The target is a bacterial mRNA interferase, a type of toxin that cleaves messenger RNA. Its binding site combines hydrophobic side chains from helices and strands with loops that offer polar groups and exposed backbone.

Target sequence: MIRGNIYQANLDPTQDSEQAGRRPVVIVSRDGINRSSPVVVVVPITKFTRNKKIYPSHHLVKANDDNGLTQDSIVKCEQIRAISKSRLSRKWGSLSKEDLAHVDAALKIVLSLK

The starting design, a helical minibinder of 73 residues: GRRPLTPEEREQVENAKEILAIQERISSVRLAAAGGSPAFRRAYRRAMREILAMWREFLGPELYAVFEEEINS

The predicted pose of the binder on its target:
Amino acid sequence: MIRGNIYQANLDPTQDSEQAGRRPVVIVSRDGINRSSPVVVVVPITKFTRNKKIYPSHHLVKANDDNGLTQDSIVKCEQIRAISKSRLSRKWGSLSKEDLAHVDAALKIVLSLK
Amino acid sequence: GRRPLTPEEREQVENAKEILAIQERISSVRLAAAGGSPAFRRAYRRAMREILAMWREFLGPELYAVFEEEINS
């Protein structure tokens, strides 16, 4: 389990308007945590539709063989959350280095980091 | 005093502290966006209790006590 990998996740409808249900998530916790922790930090991914607005907290990812997405998708960094590894199942693929760098930039915005 | 932790035990405690800090930062940002919503505060407290329960089970009582002491210092 490595930062930037995409897994199928079962997300509870636990907080307000948070994304829920079974969907892909990208791992954003550092690999030391991913290797040895029962809890990891993830960002949900949703389908992109042409009438959706894209916000600075979002990153649009084009589907490809490496990431395993079936269509163009939005990485919704404002929906970042910690979850148990037991909520993860099959690996979809991995974000490219470039896509992950854009996710990092969106996370800095969401978390008010320099 | 407390016995020295092994490097593996120290890593486990530090990982728990890092995840807690991430959860708290997420909560602070999202609570501000939610205008201080009581519903969001309740959901956050529930999510936090679930995360801490998983860490308590994973760390065991001795390491969880170290973790708890260090986050309250």

At the start, binder helix 1 laid Ile19, Ile22, Ile26 and Val29 across a surface that included target Ile33, Val39, Val41, Ile80 and Leu111. Helix 2 reached target Asp16 with Phe40 and covered the region of target Pro38 with Met54, Trp55 and Phe58. All structures and outcomes here were computed, and none was measured. Each variant was built on, and compared with, the best design so far, called the template.

## Variant 1: position 55

Trp55 to His, in helix 2, gave a large predicted gain and became the template. Tryptophan had rested against target Ser37, Pro38 and Val39, and histidine kept the proline and valine contacts. Elsewhere, binder Asn15 and Arg30 gained hydrogen bonds to the backbone of target Gly32 and Ile80, respectively, while binder Ile51 left target Ala82. The smaller, more polar ring may have let the binder settle better.

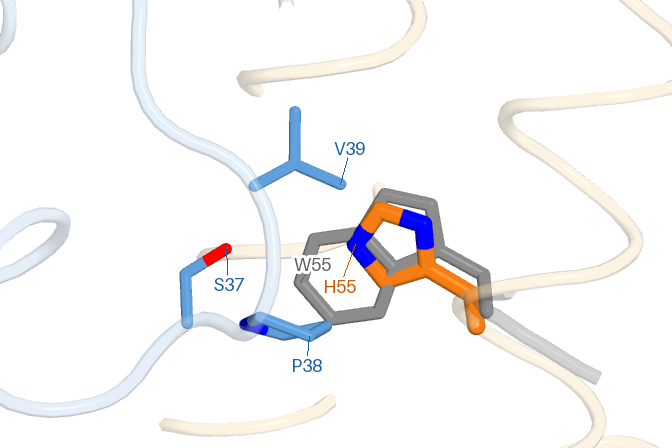
Trp55 to His beside target Ser37, Pro38 and Val39, with the old side chain gray, the new one orange and target residues blue. Here and below, any dashes link polar atoms that lie close in one sampled model; some don't hold up in repeat predictions, and the text doesn't count them.

## Variant 2: positions 44 and 58

Tyr44 to His with Phe58 to Ser came out behind in the prediction. Position 44 lost a marginal contact with target Gln15, while serine still met target Pro38, and binder Glu50 gained a salt bridge to target Arg87. Serine offers proline much less nonpolar surface than phenylalanine does, a plausible cost, though neither mutation was tested alone.

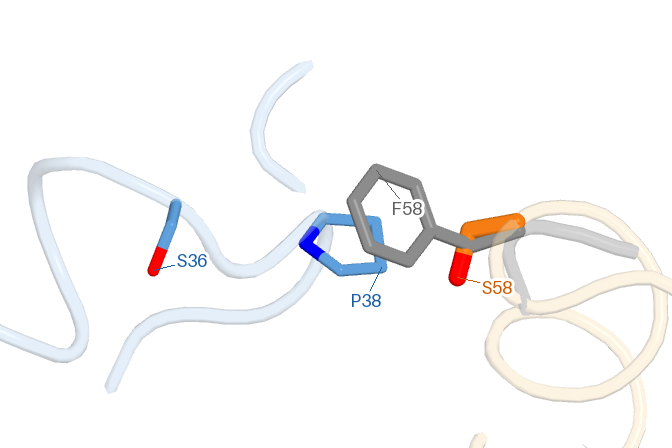
Phe58 to Ser near target Ser36 and Pro38.

## Variant 3: positions 15 and 30

Asn15 to His with Arg30 to Val was strongly disfavored by the calculation. Histidine preserved the contacts with target Arg30 and Ile33, exchanging a hydrogen bond to the target's Gly32 backbone for one to its Ser36. Valine gave up the binder arginine's salt bridge to target Glu18 and its hydrogen bonds to the backbone of target Glu78 and Ile80, which seems the likelier source of the loss.

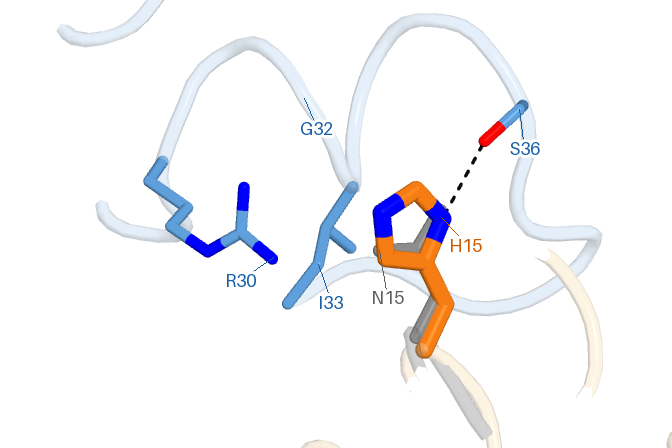
Asn15 to His among target Arg30, Gly32, Ile33 and Ser36.

## Variant 4: positions 46 and 47

Arg46 to Leu and Ala47 to Leu brought a large predicted loss. Both original residues had grazed target Gln15; Leu46 found no lasting partner, and Leu47 only brushed target Ala82. New polar contacts formed elsewhere, but binder Asn15 lost its bond to target Gly32 and binder Val29 left target Leu111. The added bulk may have shifted the binder while burying little surface.

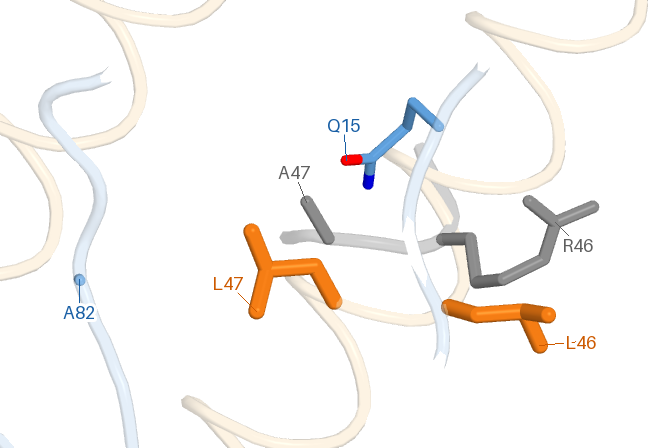
Arg46 to Leu and Ala47 to Leu with target Gln15 and Ala82.

## Variant 5: positions 29 and 58

Val29 to Trp with Phe58 to Trp fell far behind in the prediction. In the template, these positions touched target Leu111 and Pro38, respectively. The variant could not be placed reliably on the target, so crowding by the large rings is only a possible explanation.

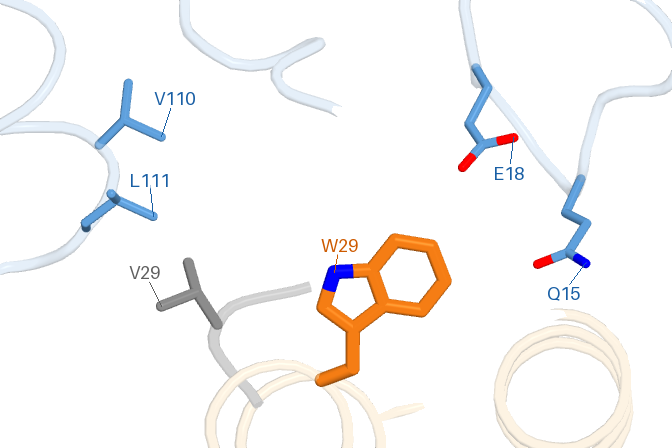
Val29 to Trp, overlaid on the template's pose, near target Gln15, Glu18, Val110 and Leu111.

## Variant 6: positions 15 and 58

Asn15 to Ile with Phe58 to Lys was heavily disfavored, and the calculation yielded no dependable binding arrangement. An isoleucine side chain cannot reproduce asparagine's hydrogen bonds to target Arg30 and Gly32, and lysine replaces the ring against target Pro38 with a flexible, charged chain. Either mutation could have contributed.

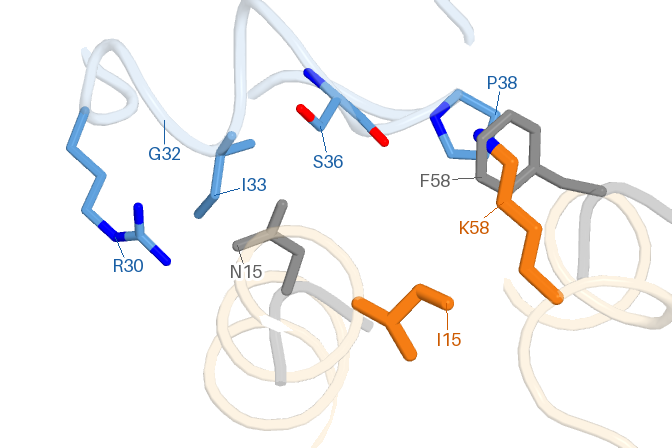
Asn15 to Ile and Phe58 to Lys, overlaid on the template's pose, with target Arg30, Gly32, Ile33, Ser36 and Pro38.

## Variant 7: positions 11 and 47

Glu11 to Gln with Ala47 to Leu produced a large predicted loss. Glutamate had formed a salt bridge with target Arg35, whereas neutral glutamine merely skimmed target Arg30. Leu47 again hardly reached target Ala82, and binder Phe40 added a contact with target Gln15. Leu47 had now appeared in two losing variants, which casts suspicion on it without separating its effect from that of the lost charge.

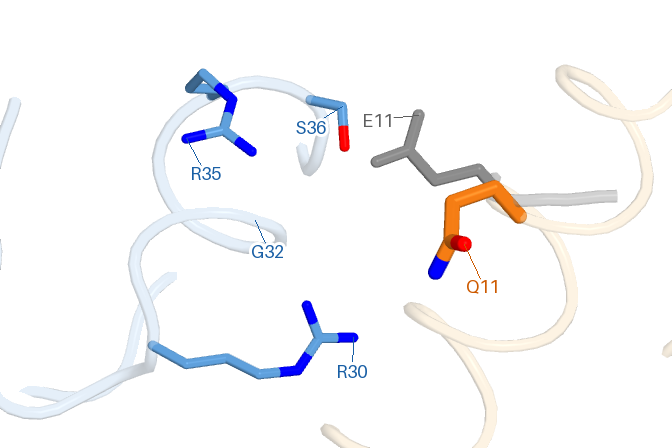
Glu11 to Gln near target Arg30, Gly32, Arg35 and Ser36.

## Variant 8: positions 14 and 15

Glu14 to Arg with Asn15 to Ala came out far ahead in the prediction, and both joined His55 in the template. Alanine gave up asparagine's hydrogen bonds and sat against target Ile33 and Ser36. Binder His55 gained a hydrogen bond to target Ser37, and binder Phe58 spread onto target Ser36 and Ser37, although the salt bridge from binder Glu11 to target Arg35 disappeared.

Glu14 had lacked a stable partner, and its replacement put a positive charge near target Arg30, which does not explain a gain. Perhaps the small, helix-favoring alanine let both helices close around the target's Ser36 and Ser37, but the credit belongs to the pair.

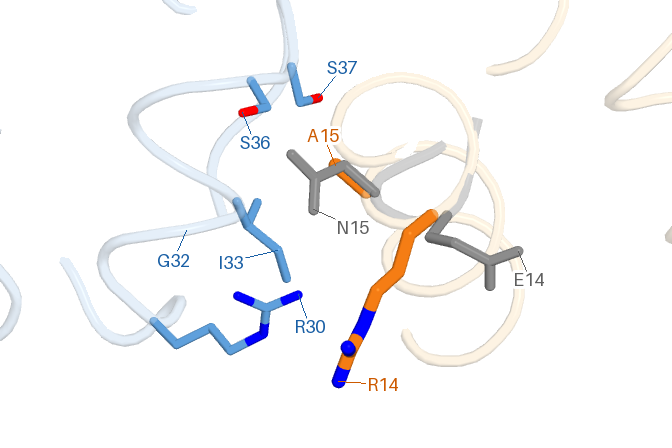
Glu14 to Arg and Asn15 to Ala with target Arg30, Gly32, Ile33, Ser36 and Ser37.

## Variant 9: positions 40 and 58

Phe40 to Ala with Phe58 to Ala was strongly disfavored by the calculation. The mutations removed the ring against target Asp16 and the ring covering target Ser36, Ser37 and Pro38. No trustworthy complex emerged, suggesting that helix 2 depended on aromatic contact at one or both ends.

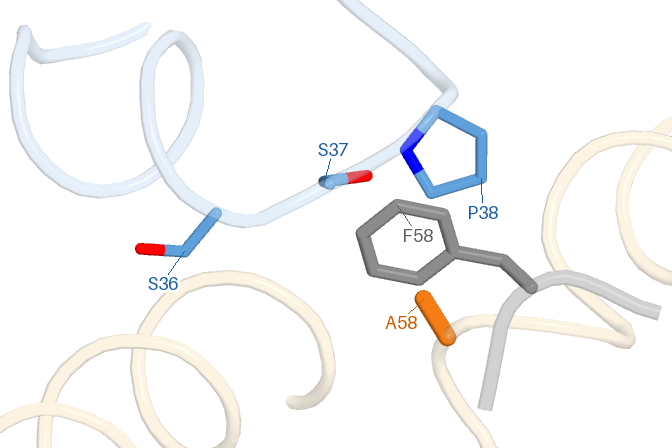
Phe58 to Ala, overlaid on the template's pose, beside target Ser36, Ser37 and Pro38.

## Variant 10: positions 14 and 55

Arg14 to Tyr with His55 to Phe gave a predicted loss. Tyrosine removed the like-charge pairing with target Arg30 but scarcely touched it. Phenylalanine lay against target Ser37, Pro38 and Val39 without histidine's hydrogen bond, and binder Phe40 left target Asp16. Losing that bond may have outweighed any relief of repulsion.

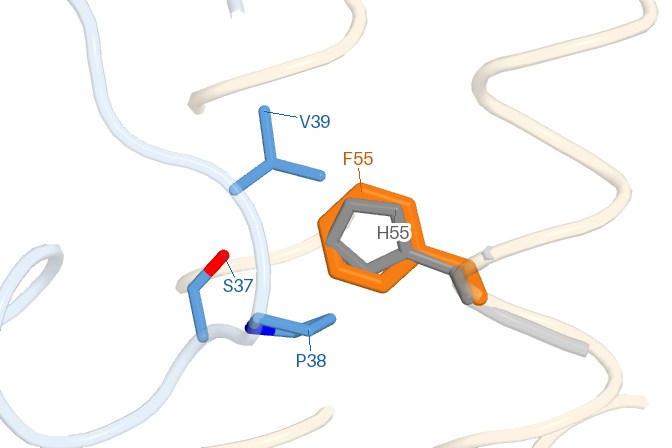
His55 to Phe beside target Ser37, Pro38 and Val39.

## Variant 11: position 40

Phe40 to Gly, on its own, fell far behind in the prediction. With the side chain that had met target Asp16 gone, the binder's placement became uncertain. Glycine also tends to destabilize helices, so the loss could reflect the binder's fold as well as the missing contact.

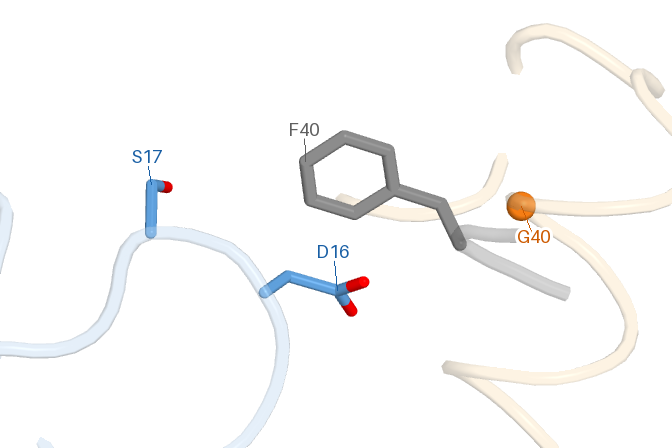
Phe40 to Gly, overlaid on the template's pose, near target Asp16 and Ser17.

## Variant 12: position 18

Glu18 to Met caused a large predicted loss. The binder's glutamate had formed a salt bridge with target Arg30 while leaning on target Ile33, and the variant had no reliable docked position. Methionine offers similar reach without the charge, so the salt bridge probably mattered, perhaps more so with binder Arg14 nearby.

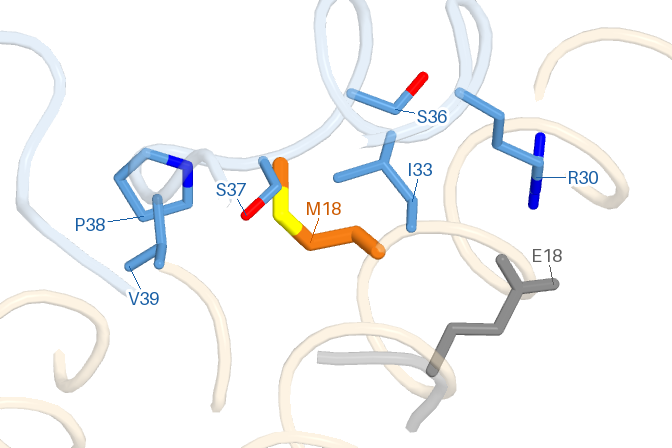
Glu18 to Met, overlaid on the template's pose, with target Arg30, Ile33 and Ser36 through Val39.

## Variant 13: position 55

His55 to Trp, restoring the starting residue, was heavily disfavored by the calculation. Tryptophan covered target Ser37, Pro38 and Val39 but lacked the hydrogen bond to Ser37, and a new bond from binder Arg30 to the backbone of target Gln79 did not compensate. Histidine had already come out ahead in variant 1 without the Ser37 bond, so its smaller size probably helped too.

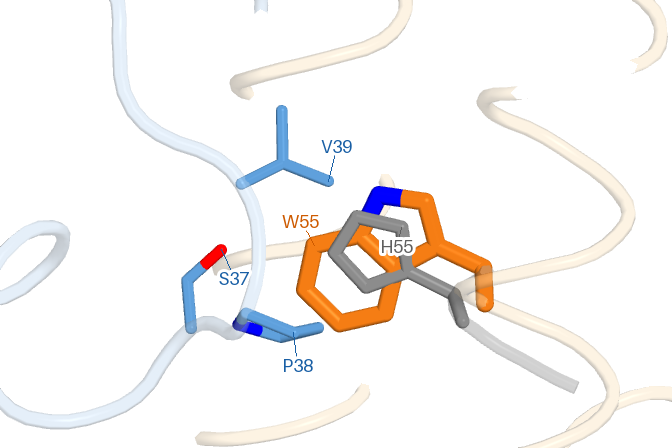
His55 to Trp beside target Ser37, Pro38 and Val39.

## Variant 14: positions 11 and 25

Glu11 to Met with Arg25 to Gly came out far behind, with no convincing predicted complex. In this template Glu11 only brushed target Ser36, whereas Arg25 lay along target Leu111 and hydrogen-bonded to its backbone. Replacing that arginine with glycine in mid-helix seems the more damaging change, though it was not isolated.

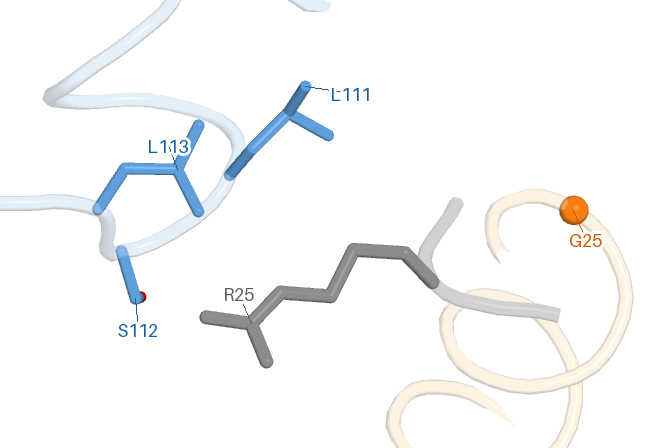
Arg25 to Gly, overlaid on the template's pose, near target Leu111, Ser112 and Leu113.

## Variant 15: positions 14 and 58

Arg14 to Met with Phe58 to Lys led to a large predicted loss and left the binding geometry unresolved. Methionine removed the charge near target Arg30, while lysine took away the ring over target Ser36, Ser37 and Pro38. Every variant that replaced Phe58 had lost ground, which suggests a preference for phenylalanine, although each carried a second mutation.

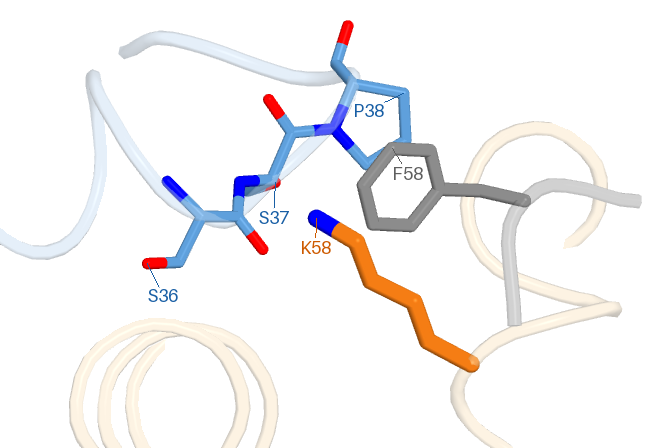
Phe58 to Lys, overlaid on the template's pose, beside target Ser36, Ser37 and Pro38.

## Variant 16: positions 18 and 19

Glu18 to Asp with Ile19 to Asn was disfavored by the calculation. Aspartate kept the salt bridge to target Arg30 and the contact with target Ile33. Asparagine stayed against target Val39 and added hydrogen bonds to its backbone and to target Ser37, but lost isoleucine's contact with Ile33. Binder Phe58 also slipped off Ser37. The new bonds may not have repaid the cost of burying a polar amide.

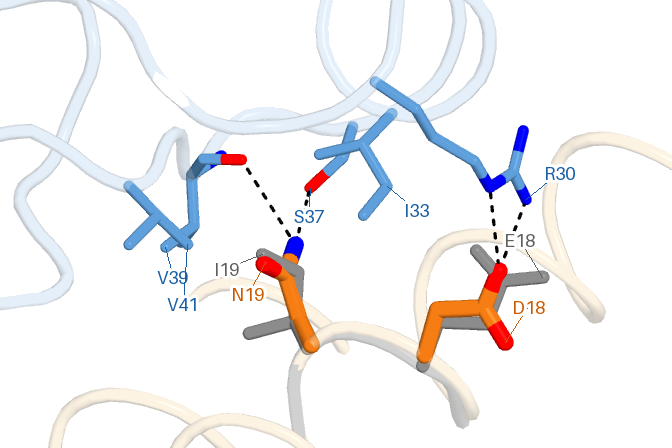
Glu18 to Asp and Ile19 to Asn with target Arg30, Ile33, Ser37, Val39 and Val41.

## Variant 17: positions 26 and 30

Ile26 to Lys with Arg30 to Ile finished far behind in the prediction. Lysine stayed against target Ile80 and bonded to its backbone, but Ile30 made no lasting contact where arginine had held the backbone of target Glu78 and Ile80. Binder Ala15, Phe40 and His55 also lost contacts. As in variant 3, a short nonpolar residue at position 30 apparently could not replace arginine's reach and hydrogen bonding, though Lys26 may share the cost.

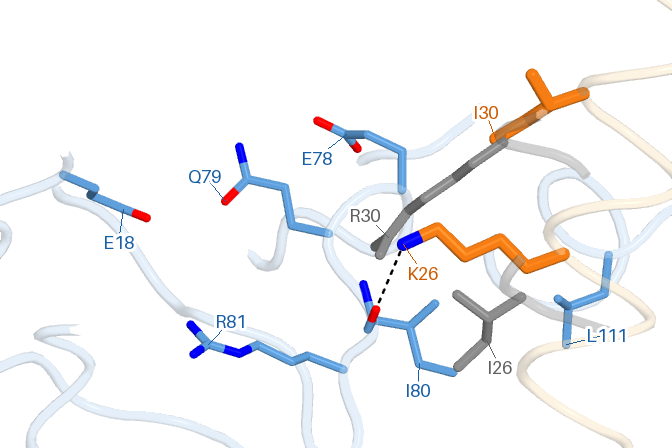
Ile26 to Lys and Arg30 to Ile with target Glu18, Glu78 through Arg81, and Leu111.

## Variant 18: positions 25 and 55

Arg25 to Lys with His55 to Leu gave a large predicted loss. Lysine reproduced arginine's contacts with target Leu111, but leucine lost histidine's hold on target Ser37, Pro38 and Val39. Binder Ile51 regained target Ala82, while binder Phe40 left target Asp16. The contacts point to position 55 as the likelier cause.

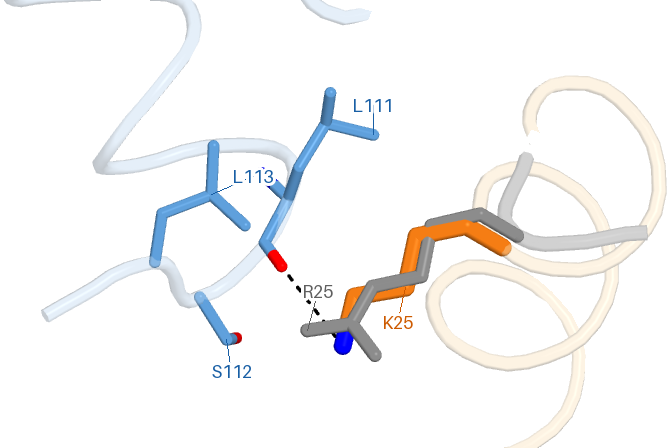
Arg25 to Lys near target Leu111, Ser112 and Leu113.

## The final design and what the target wants

The best design was variant 8, carrying Glu14 to Arg, Asn15 to Ala and Trp55 to His. It came out far ahead of the starting design in the prediction, with a confidently modelled interface.

Final sequence: GRRPLTPEEREQVRAAKEILAIQERISSVRLAAAGGSPAFRRAYRRAMREILAMHREFLGPELYAVFEEEINS

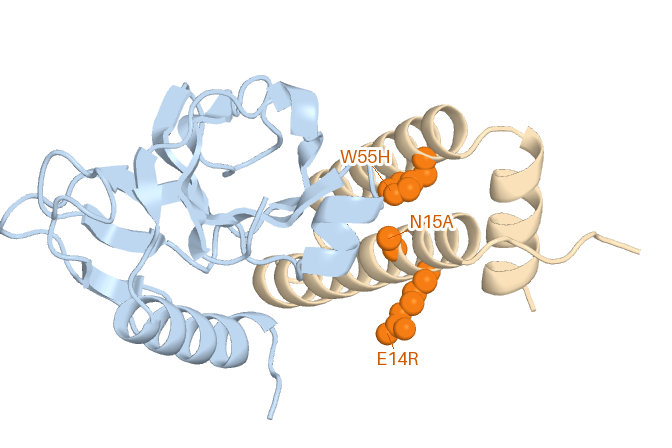
The final complex, with the target pale blue, the binder pale orange and the side chains that differ from the start as orange spheres.

The predictions favor a hydrophobic stripe on binder helix 1, formed by Ile19, Ile22, Ile26 and Val29, with polar anchors along it. These are an acid at position 18 for target Arg30, a long basic side chain at 25 for target Leu111, and arginine at 30 for the backbone of target Glu78 and Ile80. A small alanine at 15, facing target Ile33 and Ser36, was favored together with Arg14.

On binder helix 2, they favor phenylalanine at 40 against target Asp16, and a compact, hydrogen-bonding histidine at 55 with phenylalanine at 58 over target Ser36 through Val39. Single mutations support the choices at 18, 40 and 55; the rest are inferred from paired mutations or contacts alone. The predictions argue against glycine at helical contact positions, removing the charged anchors, adding bulk at 46 and 47, and trading nonpolar contact for extra hydrogen bonds.